# Mutating a minibinder against a Salvelinus NACHT, LRR and PYD protein

The target is NACHT, LRR and PYD domains-containing protein 1b allele 3-like isoform X1, from Salvelinus sp. IW2-2015.

Target sequence, possibly a single domain: MTSEQVTAKIKVPLRNNRKDEKKKKKKKQRKRAKDVLADAVFVDKHMSTIIKRAAMVMAIADDLLGEDMIQDETYSDIEAAETSAKKMRVLYKALRSGGPMIKSAFYTALQTNEPNLVKDLASP

Starting binder: MRKVKITIDIESNNEEALEIVEEIAEYNKKSMYQAAEDGASMSELKKMIKALKKDVEYAAEDVLSDDEDIDVDLTVTVKEI

Here is the predicted structure of the unmutated complex.
């Protein structure tokens, strides 16, 4: 018999009380939750094509490692895989447990390293 | 293949927060069902619940209110069946 439960009470302050908080966060690029979700949906929708067509897989993995989005062990497994498609399958396996934030980071890495692939998939 | 039942209960005093948080939670729930179908362990699903909590918190923080603080109450249960 196995069960896991998490509860949370989340409080977000009023806009006026949040003004100083946003200034303290500096100019870090904060992606809106709707945009994060859209990125994750895009990556899921096009998984098969991305696996087949992405060539710059280690550059993408470098970006994710640099953002602490994948572990060193995952990076080593990607490096060890023999083909770009196998490397991408290892990467997608690692992405599923992190949720949409990690998938959005992957989308960003795709845009940086495979801009034409992303452009093609975004068009009919 | 792991068969699971995932229950998500969300309440909020703010309709905009409820909307975005529910969308984020629904995405995470679908990902958890997919992971379970692919053989993910209960330990891995627990990590996904923790990630879901962080994602919901992130989404709630996008919402601006002039009237009152935004409260979001979240309960997520994963049960192996």
């Amino acid at each position: 018999m196995t069960s896991e439960q998490v509860t949370a009470k989340i409080k977000v302050p009023l806009r006026n009380n949040r003004k100083d908080e946003k200034k303290k966060k500096k100019k870090k690029q904060r992606k809106r939750a709707k945009d994060v979700l859209a990125d994750a949906v895009f990556v899921d929708k096009h998984m098969s094509t991305i696996i087949k067509r992405a060539a710059m897989v280690m550059a993408i993995a470098d970006d994710l490692l640099g953002e602490d989005m994948i572990q060193d062990e995952t990076y080593s497994d990607i490096e060890a895989a023999e083909t770009s498609a196998k490397k991408m399958r290892v990467l997608y396996k690692a992405l599923r447990s992190g949720g949409p934030m990690i998938k959005s980071a992957f989308y960003t890495a795709l845009q940086t390293n495979e801009p034409n692939l992303v452009k093609d998939l975004a068009s009919p | 293949m792991r068969k699971v039942k995932i229950t998500i209960d969300i309440e909020s005093n703010n309709e905009e927060a409820l909307e975005i948080v529910e969308e984020i939670a629904e995405y995470n729930k679908k990902s958890m069902y997919q992971a379970a179908e692919d053989g993910a362990s209960m330990s891995e699903l627990k990590k996904m619940i923790k990630a879901l909590k962080k994602d919901v918190e992130y989404a709630a923080e996008d919402v601006l209110s002039d009237d009152e603080d935004i409260d979001v109450d979240l309960t997520v249960t994963v049960k192996e069946i």

All structures and binding outcomes here are computational predictions, not measurements.

## Trial 1

Leu64Gln with Leu74Met is likely neutral for binding relative to the template, the best design so far, which stays unchanged. In the binder's loop, Gln64 lies against target Arg15 as leucine does. On its second strand, Met74 keeps the backbone hydrogen bond to target Ala8, a bond that needs no particular side chain.

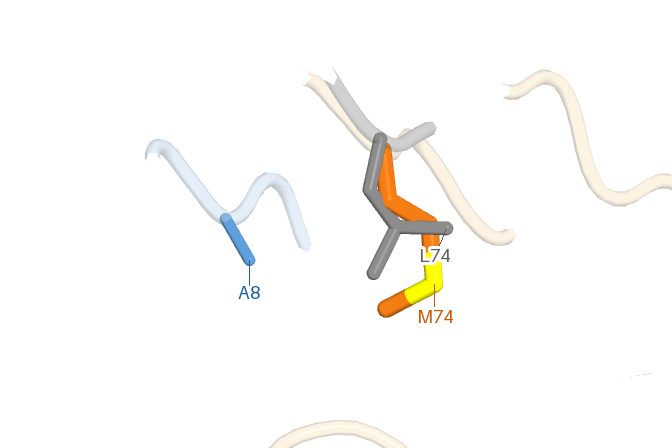
Leu74Met beside target Ala8, with the old side chain gray, the new one orange and target residues blue. The close-ups each come from a single predicted structure, whose polar contacts are dashed; a bond that most other predictions lack is treated as absent in the text.

## Trial 2

With Met48Val and Asp69Glu, the predicted interface is about as good as the template's, and neither is kept. On the binder's second helix, the smaller Val48 still reaches target Ser97. In the loop, Glu69 gives up aspartate's packing on target Lys11 and Pro13 and its hydrogen bond to the Leu14 backbone, suggesting that these contacts are dispensable.

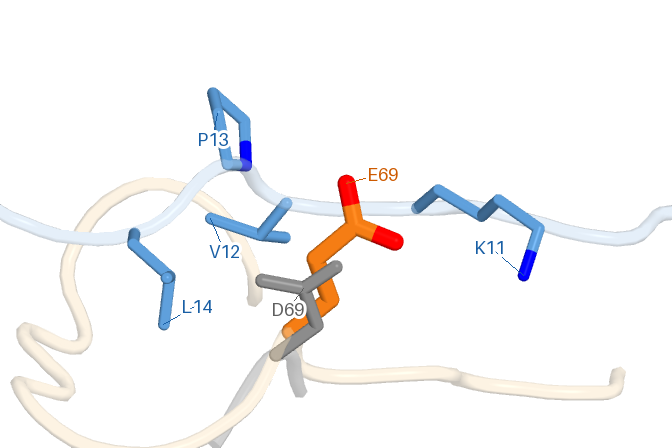
Asp69Glu with target Lys11, Val12, Pro13 and Leu14.

## Trial 3

Predicted binding verdict for Met42Leu and Val76Ile: steady, so the template stands. Binder Met42, on the second helix, rests against target Thr2, which leucine only grazes. Ile76 preserves the backbone hydrogen bond to target Val6. Like valine, isoleucine is beta-branched and well suited to a strand.

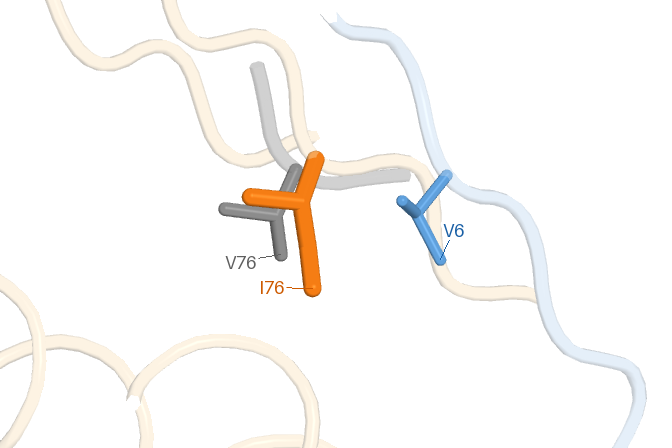
Val76Ile next to target Val6.

## Trial 4

The Tyr58Ala and Asp62Gln variant is predicted to bind far more weakly than the template and is dropped. Both sites lie on the binder's second helix. Tyr58 packs against target Arg30, Ala33 and Met101 and hydrogen bonds to the Lys31 backbone, whereas alanine only brushes Arg30. Asp62 forms salt bridges with target Arg30 and Arg32, while uncharged glutamine makes only hydrogen bonds to the target backbone. Losing the ring, the charge or both could explain the drop.

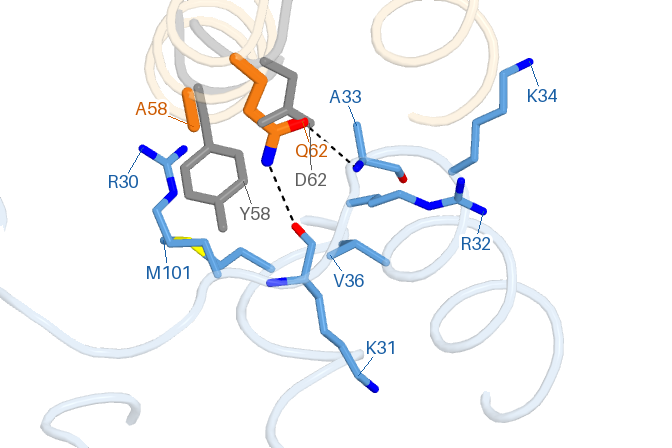
Tyr58Ala and Asp62Gln facing target Arg30 to Lys34, Val36 and Met101.

## Trial 5

Ala59Leu with Leu74Thr is likely very detrimental to binding, and the template is retained. On the binder's second helix, Ala59 scarcely meets target Ala33, while leucine presses against Ala33, Val36 and Met101. The binder shifts: position 74 bonds to the backbone of target Ile10 instead of Ala8, and binder Ile20 and Ile24 lose target Lys34 and Leu37. Added bulk may be displacing the binder, though threonine could also disturb the strand pairing.

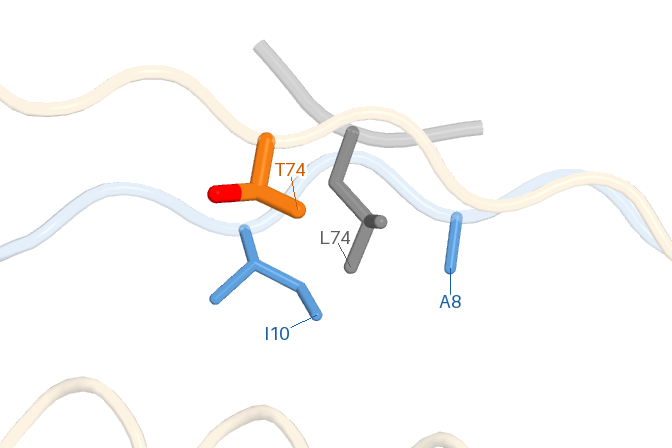
Leu74Thr with target Ala8 and Ile10.

## Trial 6

With Ile20Phe and Glu44Val, the interface is expected to be far worse than the template's, so both are discarded. On the binder's first helix, Phe20 touches target Ala33 and Met101 instead of Ala33 and Lys34, and binder Glu23, Ile24 and Tyr27 lose contacts along the same helix. On the second helix, Val44 cannot replace glutamate's salt bridge to target Arg96. An oversized ring and a missing charge are both plausible causes.

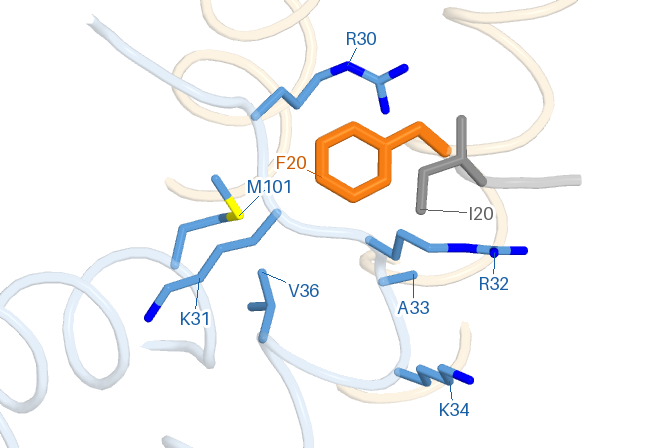
Ile20Phe near target Arg30 to Lys34, Val36 and Met101.

## Trial 7

Predicted binding verdict for Asp62Ser and Ile70Leu: greatly worsened, leaving the template in place. The model finds no reliable placement for this binder, so new contacts cannot be read. Serine lacks the charge that pairs Asp62 with target Arg30 and Arg32, and Ile70 normally bonds to the backbone of target Val12. As in trial 4, removing the aspartate accompanies a large loss, which implicates it without isolating it.

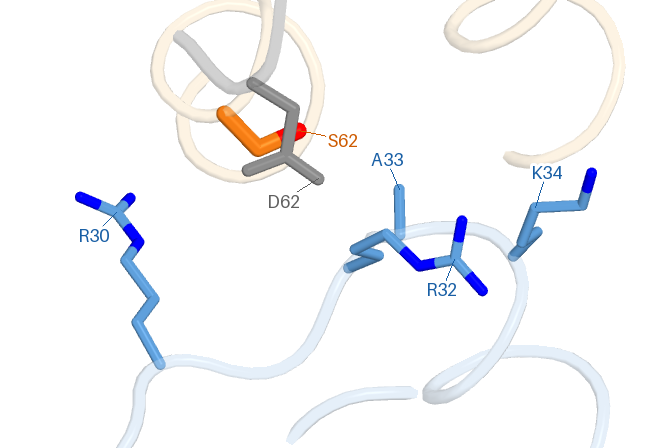
Asp62Ser with target Arg30, Arg32, Ala33 and Lys34.

## Trial 8

The Asp55Glu and Val72Asp variant is predicted to bind more weakly than the template and is set aside. On the binder's second helix, Glu55 lies against target Pro100 as aspartate does. Asp72, however, loses valine's backbone hydrogen bond to target Ile10, and the binder changes position. Aspartate is a poor strand former, so it may loosen the pairing, although the longer Glu55 could also contribute.

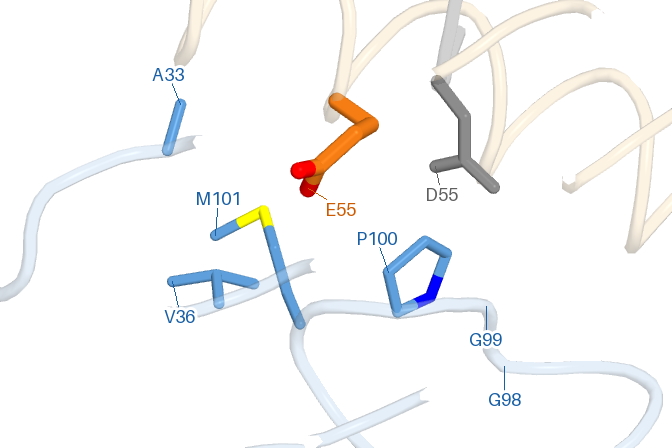
Asp55Glu among target Ala33, Val36 and Gly98 to Met101.

## Trial 9

Ile70Met with Val76Tyr is likely detrimental relative to the template, and neither is carried forward. Both strand positions keep their backbone hydrogen bonds, to target Val12 and Val6 respectively. Tyr76 also leans on target Val6, while binder Ile49 loses its contact there and binder Met42 leaves target Thr2. The ring may crowd the space between helix and strand, but methionine's share is unknown.

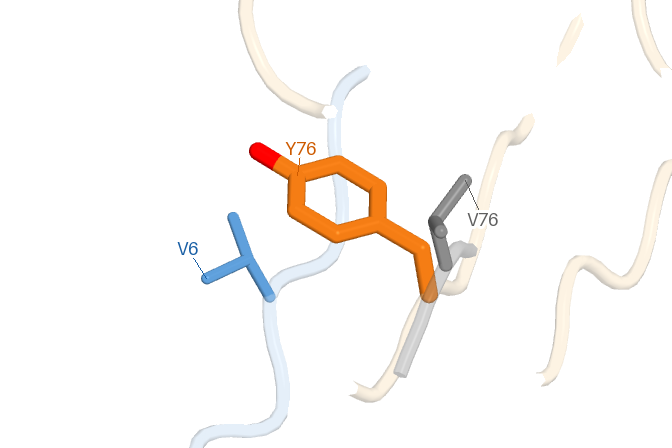
Val76Tyr beside target Val6.

## Trial 10

With Ile20Leu and Ser65Phe, the predicted interface matches the template's, which stays. Binder Leu20 keeps target Lys34 but loses Ala33. In the binder's loop, Phe65 makes no lasting contact where serine has a backbone hydrogen bond to target Arg15, and neighbouring Leu64 also lets go of that arginine. These loop contacts appear to contribute little here.

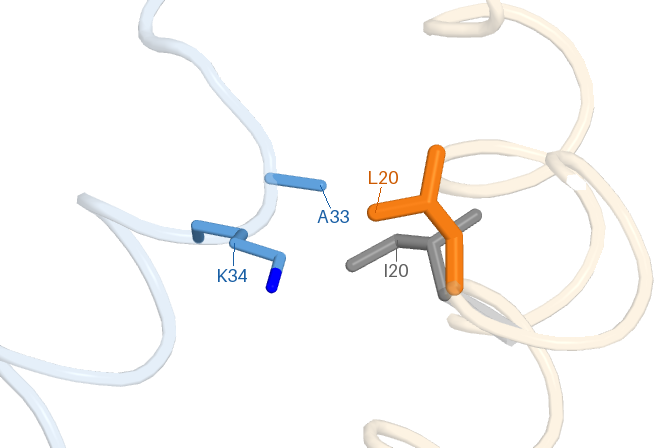
Ile20Leu with target Ala33 and Lys34.

## Trial 11

Predicted binding verdict for Glu23Lys and Ile70Val: steady, and the template is unchanged. Reversing the charge on the binder's first helix removes the salt bridge to target Lys34, and Lys23 settles against target Leu37 instead. Val70 keeps the backbone bond to target Val12. The salt bridge seems replaceable, and the strand accepts a smaller beta-branched residue.

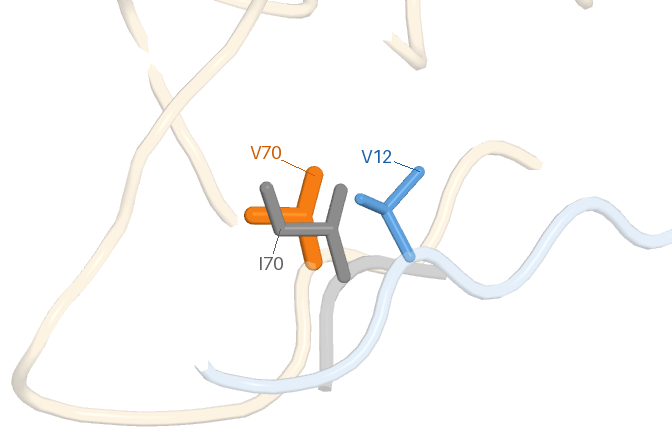
Ile70Val next to target Val12.

## Trial 12

The Glu68Met and Glu80Asn variant is expected to bind on par with the template and is not adopted. Binder loop position 68 only skims target Leu14 with either side chain. At the end of the binder's strand, Asn80 keeps the backbone pairing with target Thr2 and trades a second hydrogen bond to Thr2 for one to the Met1 backbone. Neither glutamate has a salt bridge to lose, which may explain the tolerance.

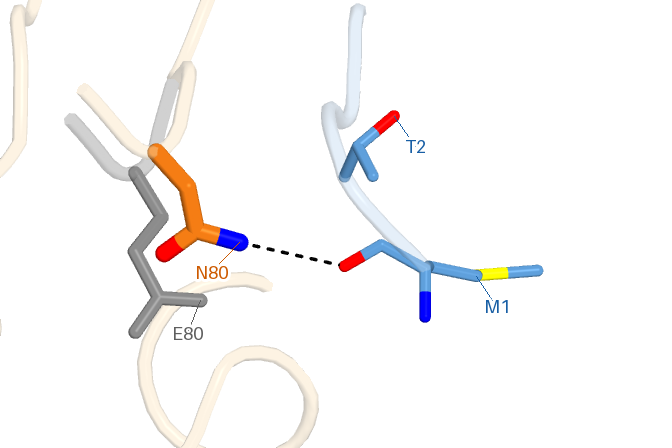
Glu80Asn with target Met1 and Thr2.

## Trial 13

Glu23Met with Ala59Leu is likely very detrimental to binding, so the template remains. Binder Met23 replaces the salt bridge with packing on target Lys34 and Leu37. Leu59 again meets target Ala33, Val36 and Met101, the binder again shifts, and its Ile20 and Ile24 lose contacts. Since trial 11 tolerates losing Glu23 and trial 5 shows similar displacement, bulk at position 59 is the likelier cause.

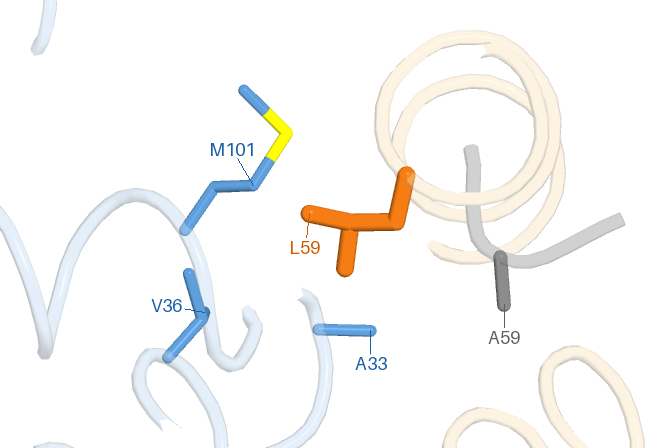
Ala59Leu against target Ala33, Val36 and Met101.

## Trial 14

With Leu64Gln and Asp71Gly, the predicted interface is better than the template's, and this variant becomes the template. Binder Gln64 keeps the packing on target Arg15 and adds a hydrogen bond that leucine's side chain cannot make. On the strand, Gly71 gives up a salt bridge to target Lys11. Farther away, binder Met48, Ala51 and Asp55 gain contacts with target Arg96, Gly98 and Met101. Leu64Gln also appears in the neutral trial 1, so the gain may depend on glycine or on the combination.

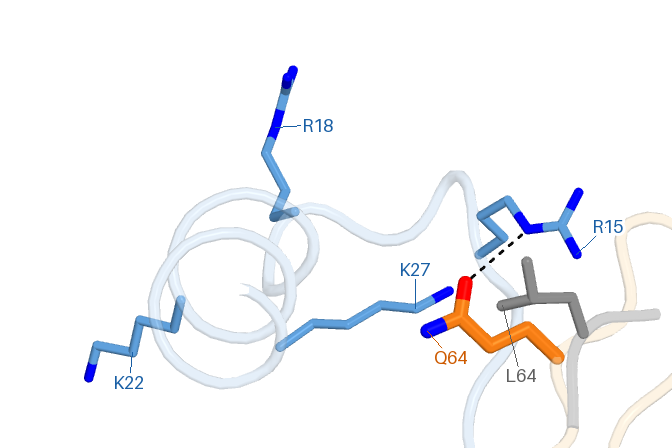
Leu64Gln with target Arg15, Arg18, Lys22 and Lys27.

## Trial 15

Predicted binding verdict for Tyr27Leu and Asp55Tyr: steady against the new template, which is retained. On the binder's first helix, Leu27 packs on target Ala40 and Val41 but loses tyrosine's contacts with Leu37 and Pro100 and its hydrogen bonds to Asp44 and Lys103. Tyr55 keeps target Pro100, trades Met101 for Ala33 and Val36, and hydrogen bonds to the Ala33 backbone. One ring's gains may offset the other's losses.

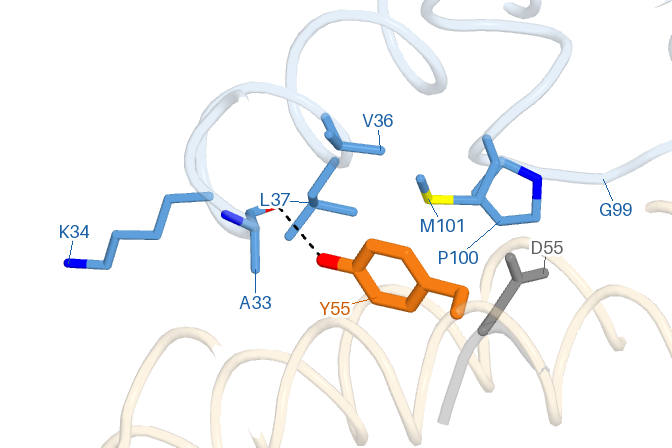
Asp55Tyr among target Ala33, Lys34, Val36, Leu37 and Gly99 to Met101.

## Trial 16

The Asn28Met and Glu61Tyr variant is predicted to bind more strongly than the template and replaces it. On the binder's first helix, Asn28 hardly reaches target Gly99 and Pro100, whereas methionine packs against both. On the second, Tyr61 rests on target Val12, which glutamate only grazes. Binder Glu16 also gains a salt bridge to target Arg32. Both mutations plausibly help by covering nonpolar surface, though their shares cannot be separated.

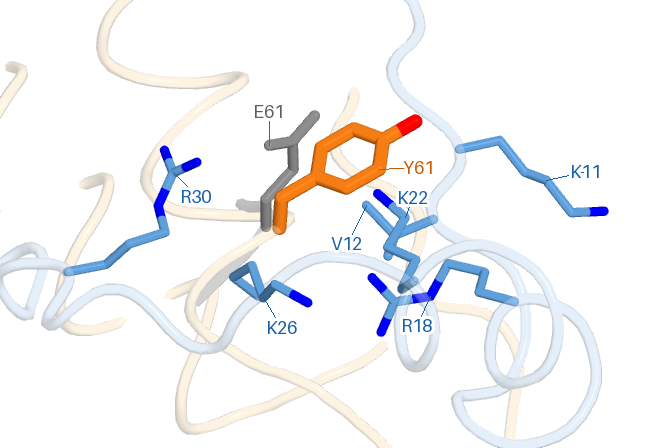
Glu61Tyr with target Lys11, Val12, Arg18, Lys22, Lys26 and Arg30.

## The resulting design

The best design carries Asn28Met, Glu61Tyr, Leu64Gln and Asp71Gly. It is predicted to bind far better than the starting binder, with a confidently modelled interface.

Final binder: MRKVKITIDIESNNEEALEIVEEIAEYMKKSMYQAAEDGASMSELKKMIKALKKDVEYAAYDVQSDDEDIGVDLTVTVKEI

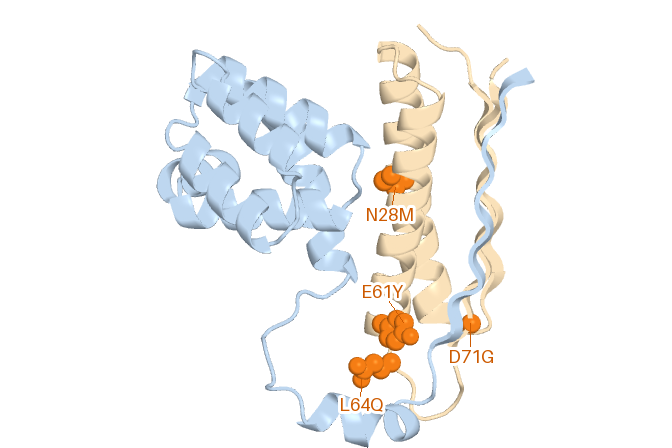
The whole final complex, with the target pale blue, the binder pale orange and the mutated side chains as orange spheres.

## What the target wants

The predictions favor a binder strand that pairs, through the backbone at positions 70, 72, 74, 76, 78 and 80, with the target's strand from Val12 back to Thr2. Moderately sized hydrophobic residues suit the middle of this strand, and valine or isoleucine works at 70 and 76.

On the binder's helices, they favor an acid at 62 facing target Arg32, an aromatic ring at 58 against target Ala33 and Met101, and a small residue at 59. An aliphatic residue at 20 and glutamate at 44, opposite target Arg96, are worth keeping. Tyr27 reaches target Asp44 and Lys103, though leucine is tolerated alongside Tyr55. The favored additions are Met28 over target Gly99 and Pro100 together with Tyr61 on target Val12, and Gln64 beside target Arg15 together with Gly71. Binder positions 23, 42, 48, 65, 68, 69 and 80 appear more forgiving.

The predictions argue most consistently against leucine at binder position 59 and against removing the charge at 62. Large rings at 20 or 76, alanine at 58, valine at 44, aspartate at 72 and threonine at 74 are also best avoided, though each is seen only alongside another mutation.